Antibody variants against thiamine biosynthesis protein ThiS

The target is thiamine biosynthesis protein ThiS: MPNLSLTVNGTDRSDVPTGTTVDGLLDILDMPHRDRGVAVAVDAEVVPRTAWATTVLADGDQVEVLVAVQGG

The starting antibody Fv, numbered sequentially along its heavy (H:) and light (L:) chains, is: VH: EVQLVQSGAEVKKPGESLKISCKGSGYTFTDYLIGWVRQMPGKGLEWMGIINPDDSDTRYSPSFQGQVTISADKSISTAYLQWSSLKASDTAMYYCARASSKYLVSIYFPYWGQGTLVTVSS VL: QSVLTQPPSVSGAPGQRVTISCTGSSSNDENNKSVHWYQQLPGTAPKLLIYGTKKRASGVPDRFSGSKSGTSASLAITGLQSEDEADYYCQSRYINTGIMVFGGGTKLTVL

This is the structural model for those sequences.
Amino acid sequence: MPNLSLTVNGTDRSDVPTGTTVDGLLDILDMPHRDRGVAVAVDAEVVPRTAWATTVLADGDQVEVLVAVQGG
Amino acid sequence: EVQLVQSGAEVKKPGESLKISCKGSGYTFTDYLIGWVRQMPGKGLEWMGIINPDDSDTRYSPSFQGQVTISADKSISTAYLQWSSLKASDTAMYYCARASSKYLVSIYFPYWGQGTLVTVSS
Amino acid sequence: QSVLTQPPSVSGAPGQRVTISCTGSSSNDENNKSVHWYQQLPGTAPKLLIYGTKKRASGVPDRFSGSKSGTSASLAITGLQSEDEADYYCQSRYINTGIMVFGGGTKLTVL
Repeated sequence: MPNLSLTVNGTDRSDVPTGTTVDGLLDILDMPHRDRGVAVAVDAEVVPRTAWATTVLADGDQVEVLVAVQGG
Repeated sequence: EVQLVQSGAEVKKPGESLKISCKGSGYTFTDYLIGWVRQMPGKGLEWMGIINPDDSDTRYSPSFQGQVTISADKSISTAYLQWSSLKASDTAMYYCARASSKYLVSIYFPYWGQGTLVTVSS
Repeated sequence: QSVLTQPPSVSGAPGQRVTISCTGSSSNDENNKSVHWYQQLPGTAPKLLIYGTKKRASGVPDRFSGSKSGTSASLAITGLQSEDEADYYCQSRYINTGIMVFGGGTKLTVL
């Protein structure tokens, strides 16, 4: 079963199956607070939450994930 | 058209206060972070800090923490950079720049102000 | 702290290709993250050229391109023109601290 070669926050990953969405990647990363305070970019383009489930990752993608404490 | 228009050049003496401005237009001001960048004469670019103008969440470079104040007034689409007591070493060009989004996850600056030259001399 | 290292200067004749490197000087692998590039013409504000390591900003000619090989990012300029004479800065972000870093800058001279 082929896996993607991509990076997450500058770290190489080879454990992400082909066909994985951004939402699926967040599951693999065991990210808390997925309903608030999480932002994702793929190749420096912010992926809005409404597109996480439909955005399929590609080989070579540079993924950035930030878990932030929302202001206020 | 996205524009960032900065206040005019300043000539000041050490110990004086100063507040310079950066007015954004052509976009929804609260949807994007605003960064401030210093360039000393003949030197490179230095990030000073960044603000989310919607909630005023502000992050400073360690080199500038406690040295300047970054603020915003979203009712007039304006960000500010402020000193309480200028030093001669504050002589520099100061740029504001609009980030690509309101998120800290991928920060880069597609739009820049024209710069404000601040000269501090006795 | 993290520093992005660029050569202080590069030069090339009109029509030639030049490259400018951008390398993290710390062990935290700054160059494994997205790298962005800016052009600063003399007396002007910086202008975004490349974001996300390889994507051209709006209005930037395709003779400007970005790439990454291992831990080093590069800006390439082909078909060099006199108006390309400027300072060039790379930029990256250290995600966990929110700190942004610019490289020291590279002065490009067109011969």

All structures and outcomes described here are computed predictions, and none comes from an experiment.

What happens when H:S106K is made in CDR-H3 of the starting design, the first baseline? The variant scores below it. H:S106 lies just within reach of the target's A41, A44 and E64, and with lysine there the complex cannot be modelled with confidence. A positive charge near E64 might seem attractive, but the long side chain probably lacks room.

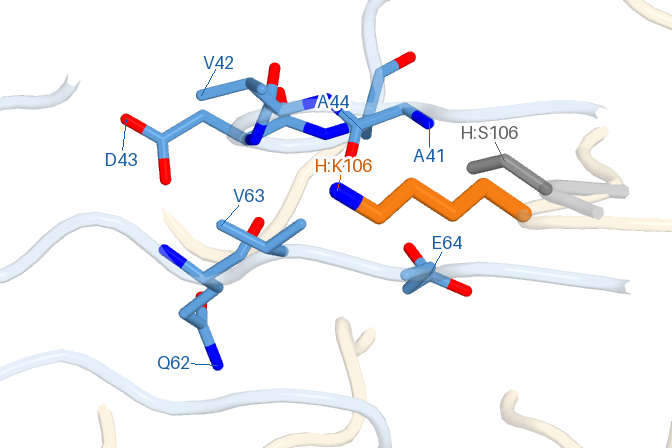
H:S106K is laid onto the baseline pose near target A41, A44 and E64, with the old side chain gray, the new one orange and target residues blue. These views use one predicted model apiece and draw its polar contacts as dashes; only those that persist from model to model count as bonds in the text.

How does H:S106A fare at the same position? It is predicted to bind better and becomes the baseline. Where serine only grazes the target, alanine rests against A44 and its backbone forms a hydrogen bond to E64. Nearby, H:L104 gains contact with target L66. Removing the hydroxyl plausibly lets the loop settle closer to this small nonpolar surface.

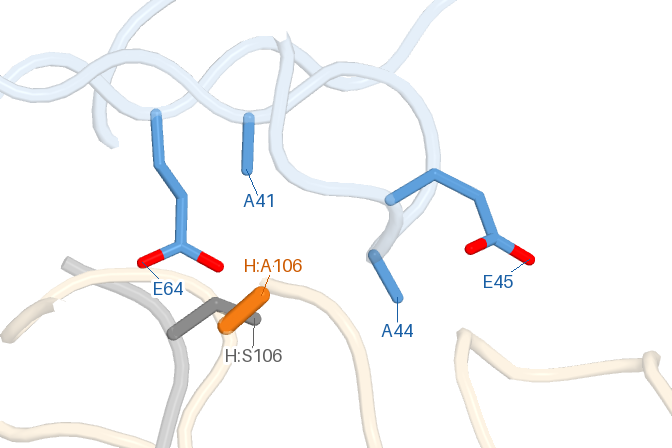
H:S106A is shown with target A41, A44 and E64.

What does alanine do one position earlier, in H:V105A? This variant is a far poorer predicted binder. H:V105 sits against the target's strand residues A39, A41, E64 and L66, and the alanine variant has no reliable pose. The branched valine probably fills a largely hydrophobic patch that a lone methyl group cannot cover.

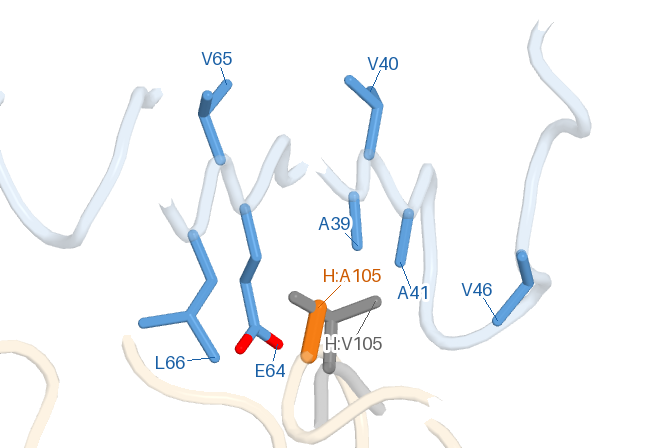
H:V105A is shown among target A39, A41, E64 and L66.

What follows from combining H:L104V with the CDR-L2 changes L:G52I and L:K55I? The design scores far below the baseline, and its placement is uncertain. Beforehand, H:L104 meets target L66, L:G52 skims A44 and Q62, and L:K55 makes a hydrogen bond to the D43 backbone and a salt bridge with E45. Isoleucine cannot supply those polar bonds, although this step does not separate their loss from the other changes.

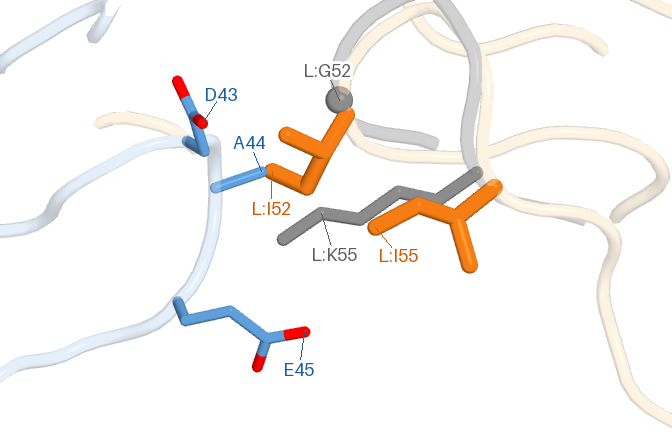
L:K55I and L:G52I are laid onto the baseline pose beside target D43, A44 and E45.

How do L:N28Y in CDR-L1 and L:R93F and L:I95L in CDR-L3 perform together? They give a design predicted to bind far worse. In the baseline, L:N28 brushes target G10, L:R93 forms a salt bridge with E64, and L:I95 leans on N9. The changes remove a charge and reshape the surface facing the target's N9 and G10 loop, but without a trustworthy structure none can be singled out.

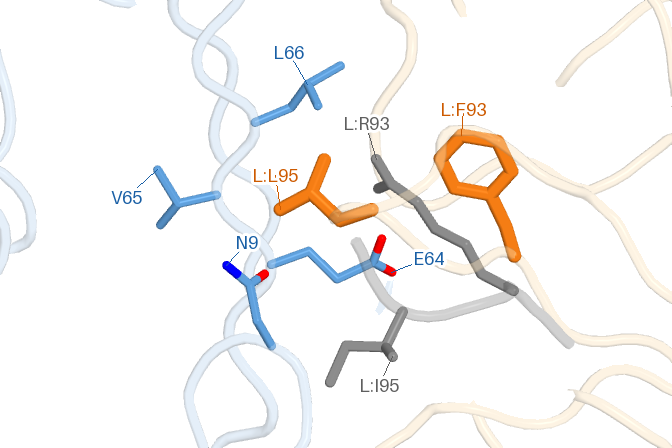
L:I95L and L:R93F are laid onto the baseline pose near target N9, E64 and L66.

Where does the set H:L104F, L:G52M and L:T53I rank? It scores far below the baseline. H:L104 originally contacts target L66, L:G52 lies close to A44 and Q62, and L:T53 hydrogen-bonds to Q62. No dependable pose emerges for the variant. Isoleucine lacks the threonine hydroxyl, and the added bulk at the other positions may crowd the interface, so several causes are possible.

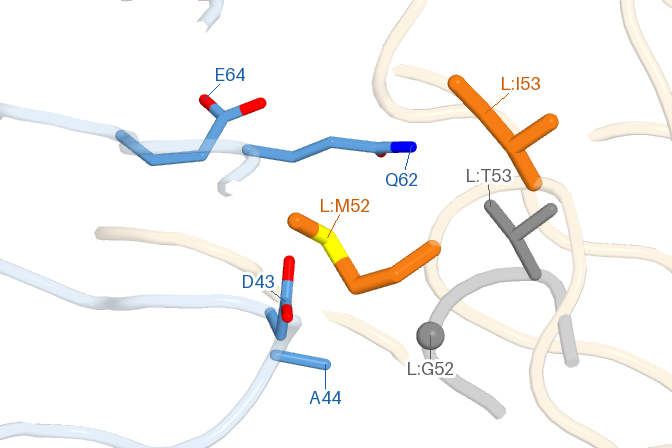
L:G52M and L:T53I appear with target D43, A44, Q62 and E64.

What is the effect of H:Y108G, L:N32G and L:Y51R? The result is a poorer predicted binder with no settled pose. H:Y108 normally hydrogen-bonds to the backbone of target A44, while the framework residue L:Y51 lies against A44 and bonds to E45. L:N32 has only a glancing contact with G10. Removing both tyrosines may leave the target's A44 and E45 loop poorly supported.

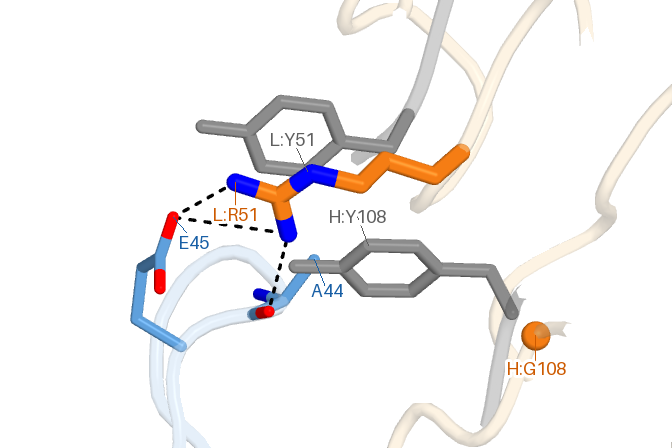
L:Y51R and H:Y108G are drawn beside target A44 and E45.

How does a design with H:V105I, H:Y108H and L:D29I compare? It is predicted to bind worse. H:I105 keeps the valine's contacts and also reaches target V40 and V65, but H:L104 loses its contact with L66. H:H108 only grazes A44, without the tyrosine's hydrogen bond, and neither L:D29 nor L:I29 touches the target steadily. Wider contact at one position apparently fails to offset losses nearby.

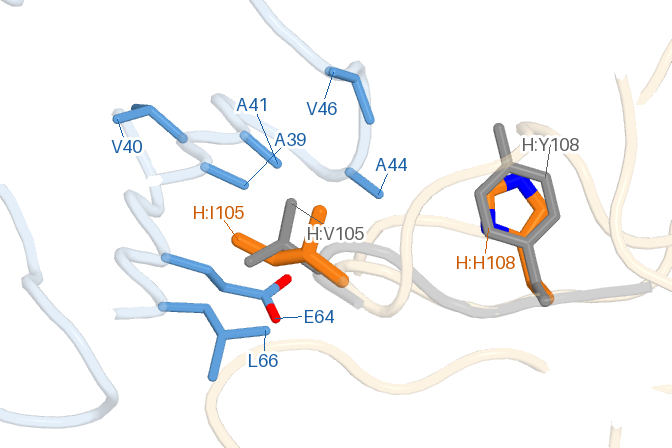
H:V105I and H:Y108H are shown with target A39, V40, A41, A44, E64 and L66.

What about H:R59L in CDR-H2, together with L:N32Y and L:T53Q? This combination scores below the baseline. H:L59, like the arginine, has no lasting target contact, L:Y32 gives up the light touch on G10, and L:Q53 preserves the hydrogen bond to Q62. Elsewhere, L:S34 gains a bond to E64 and L:R93 reaches L66, while H:Y108 loses its bond to A44. These mixed shifts do not clearly explain the result.

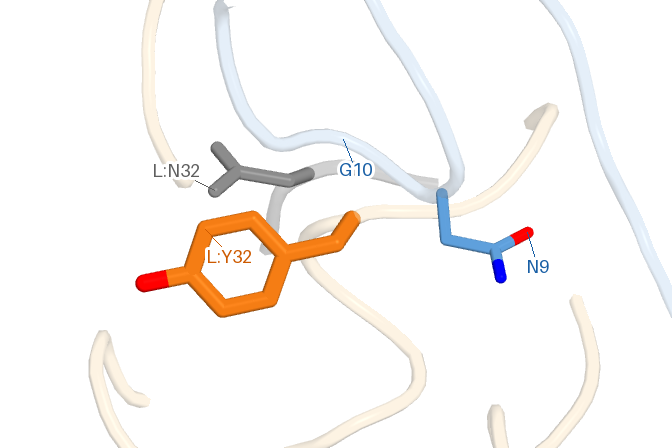
L:N32Y is shown near target N9 and G10, with the old binder laid onto the new pose.

What does L:K55I do on its own? The variant is predicted to bind far worse and cannot be placed reliably. The lysine's amino group suits both the backbone of target D43 and the negative charge of E45, whereas isoleucine offers this acidic loop only hydrocarbon. This change could by itself account for the large drop in the earlier combination containing it.

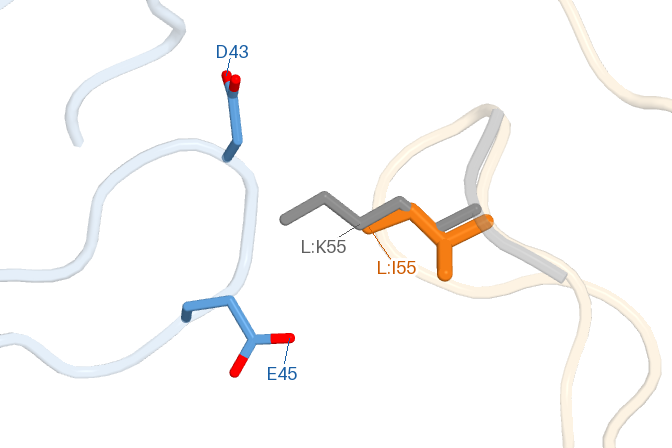
L:K55I is drawn with target D43 and E45.

How does L:K55Y fare alongside L:D29S and L:S34Q? The design scores far below the baseline, with no convincing pose. L:D29 has no steady partner to lose, and L:S34 only skims target A44 and Q62. Tyrosine can form hydrogen bonds but cannot replace the lysine's salt bridge to E45. That fits a need for positive charge here, though the larger L:Q34 may also contribute.

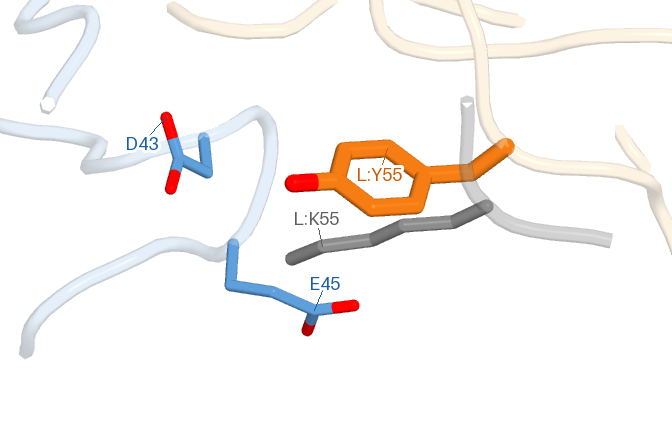
L:K55Y is drawn with target D43 and E45.

What comes of the single change L:N32W? It yields a poorer predicted binder. Asparagine makes only faint contact with target G10, and the tryptophan variant's position on the target is unresolved. Designs carrying glycine or tyrosine here also score lower, albeit with other changes, which suggests that a modest polar side chain suits this spot.

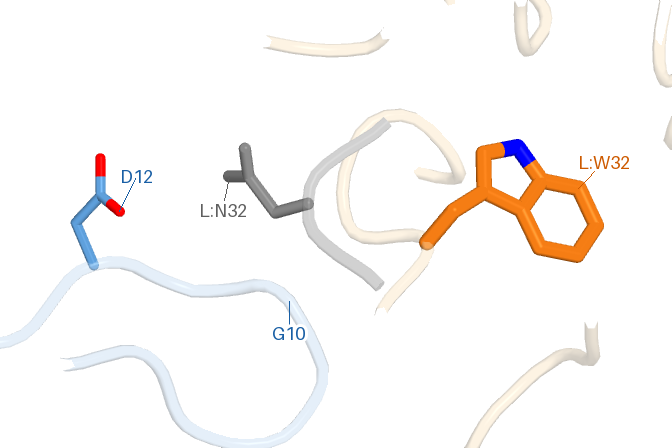
L:N32W is laid onto the baseline pose near target G10 and D12.

Where do L:D29I, L:T53N and L:R93W take the design? It scores far above the baseline and replaces it, so all these changes carry forward. L:I29 now brushes target G10, L:N53 keeps the hydrogen bond to Q62, and L:W93 trades the arginine's salt bridge for slight contact with E64. Around them, L:N32 settles against T7, L:Y51 against E45, and L:N96 bonds to the N9 backbone, while packing is lost between H:V105 and L66 and between L:K55 and D43.

The gain may come from a better seating of the light chain as a whole, and no single change can be credited. The salt bridge to E64 is evidently dispensable in this setting, so its loss need not explain the earlier result involving L:R93F.

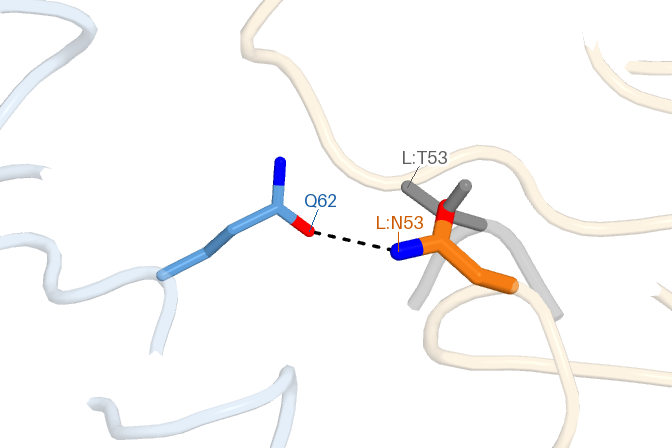
L:T53N is shown beside target Q62.

How does this baseline respond to H:L104P? The proline variant is predicted to bind worse. Both residues lie against target L66, so the contacts do not account for the difference. Proline restricts the backbone and offers a shorter hydrophobic surface, either of which might matter in CDR-H3.

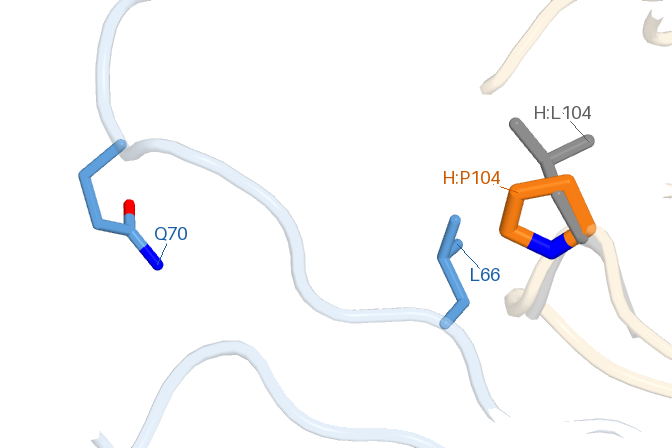
H:L104P appears with target L66 and Q70.

What happens with H:Y108K? It makes a far poorer predicted binder. Lysine retains the hydrogen bond to the backbone of target A44 but loses the ring's packing there. L:K55 also loses its salt bridge with E45, and L:N32 its contact with T7 and its backbone bond to Q62. New contacts from H:V105 to L66 and L:W93 to E64 do not compensate. The tyrosine ring probably helps position both chains in a way the hydrogen bond alone cannot.

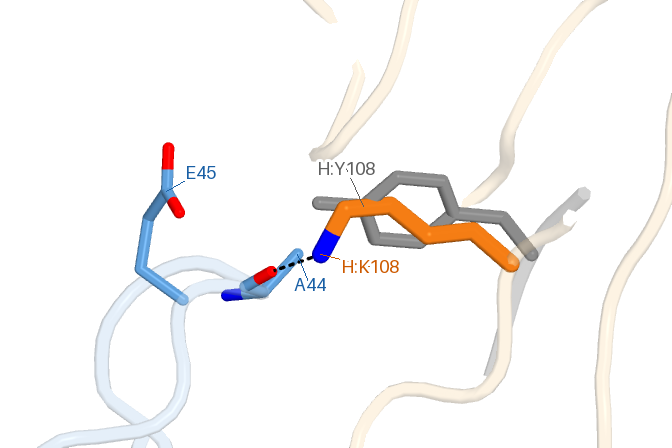
H:Y108K is shown next to target A44 and E45.

What results when H:L104P is joined by L:I29E and L:Y51H? The variant scores far below the baseline and has no reliable pose. In the baseline, H:L104 contacts target L66, L:I29 grazes G10, and L:Y51 both rests on and hydrogen-bonds to E45. Proline is already unfavorable alone. The shorter histidine may also reach E45 poorly, and glutamate adds negative charge near an acidic target, but their shares are unknown.

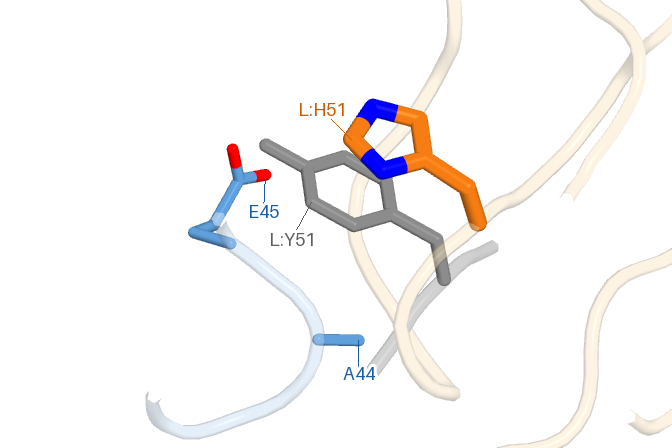
L:Y51H is drawn beside target A44 and E45.

How do H:K102N, L:K33V and L:A57P compare with the baseline? Together they are predicted to bind better, and they are kept. The heavy-chain change and L:A57P lie out of steady contact with the target, and L:V33 touches Q62 as lightly as the lysine does. Meanwhile, L:I29 comes to rest more fully on G10. An indirect effect on loop shape is plausible, though the contacts say little about which change matters.

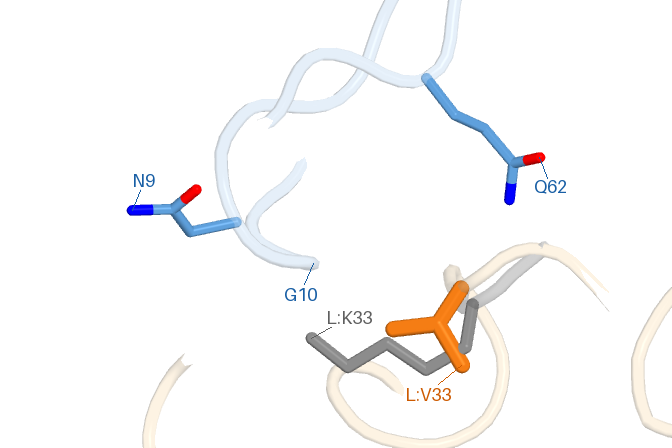
L:K33V is shown with target N9, G10 and Q62.

The best design overall therefore carries H:K102N, H:S106A, L:D29I, L:K33V, L:T53N, L:A57P and L:R93W. It scores far above the start, and its interface is predicted with moderate confidence. Its sequence is: VH: EVQLVQSGAEVKKPGESLKISCKGSGYTFTDYLIGWVRQMPGKGLEWMGIINPDDSDTRYSPSFQGQVTISADKSISTAYLQWSSLKASDTAMYYCARASSNYLVAIYFPYWGQGTLVTVSS VL: QSVLTQPPSVSGAPGQRVTISCTGSSSNIENNVSVHWYQQLPGTAPKLLIYGNKKRPSGVPDRFSGSKSGTSASLAITGLQSEDEADYYCQSWYINTGIMVFGGGTKLTVL

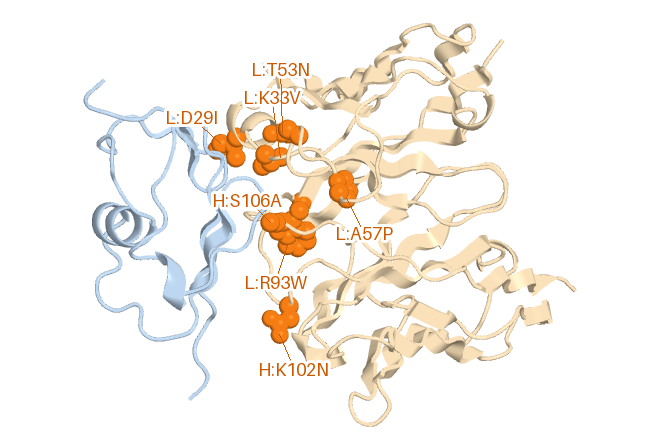
The whole final complex shows the target in pale blue and the binder in pale orange, with side chains that differ from the start as orange spheres.

Against ThiS, the predictions favor a closely fitted, hydrophobic CDR-H3 over the target's strands. H:Y103 covers A39 and V46, H:L104 meets L66, H:V105 sits on A39, A41 and E64, and the small H:A106 tucks against A44. At the target's D43 to E45 loop, they favor tyrosines that both pack and hydrogen-bond, H:Y108 and L:Y51, along with the positive charge of L:K55.

Compact polar residues, L:N32, L:S34 and L:N53, supply modelled hydrogen bonds to target Q62, with L:N32 also bonding to G10 and D12. L:I29, L:I95 and L:N96 hold the N9 and G10 loop. The predictions argue against a long charged residue in place of H:A106, a smaller one for H:V105, proline for H:L104, a large aromatic for L:N32, and any loss of the H:Y108 ring or the L:K55 charge.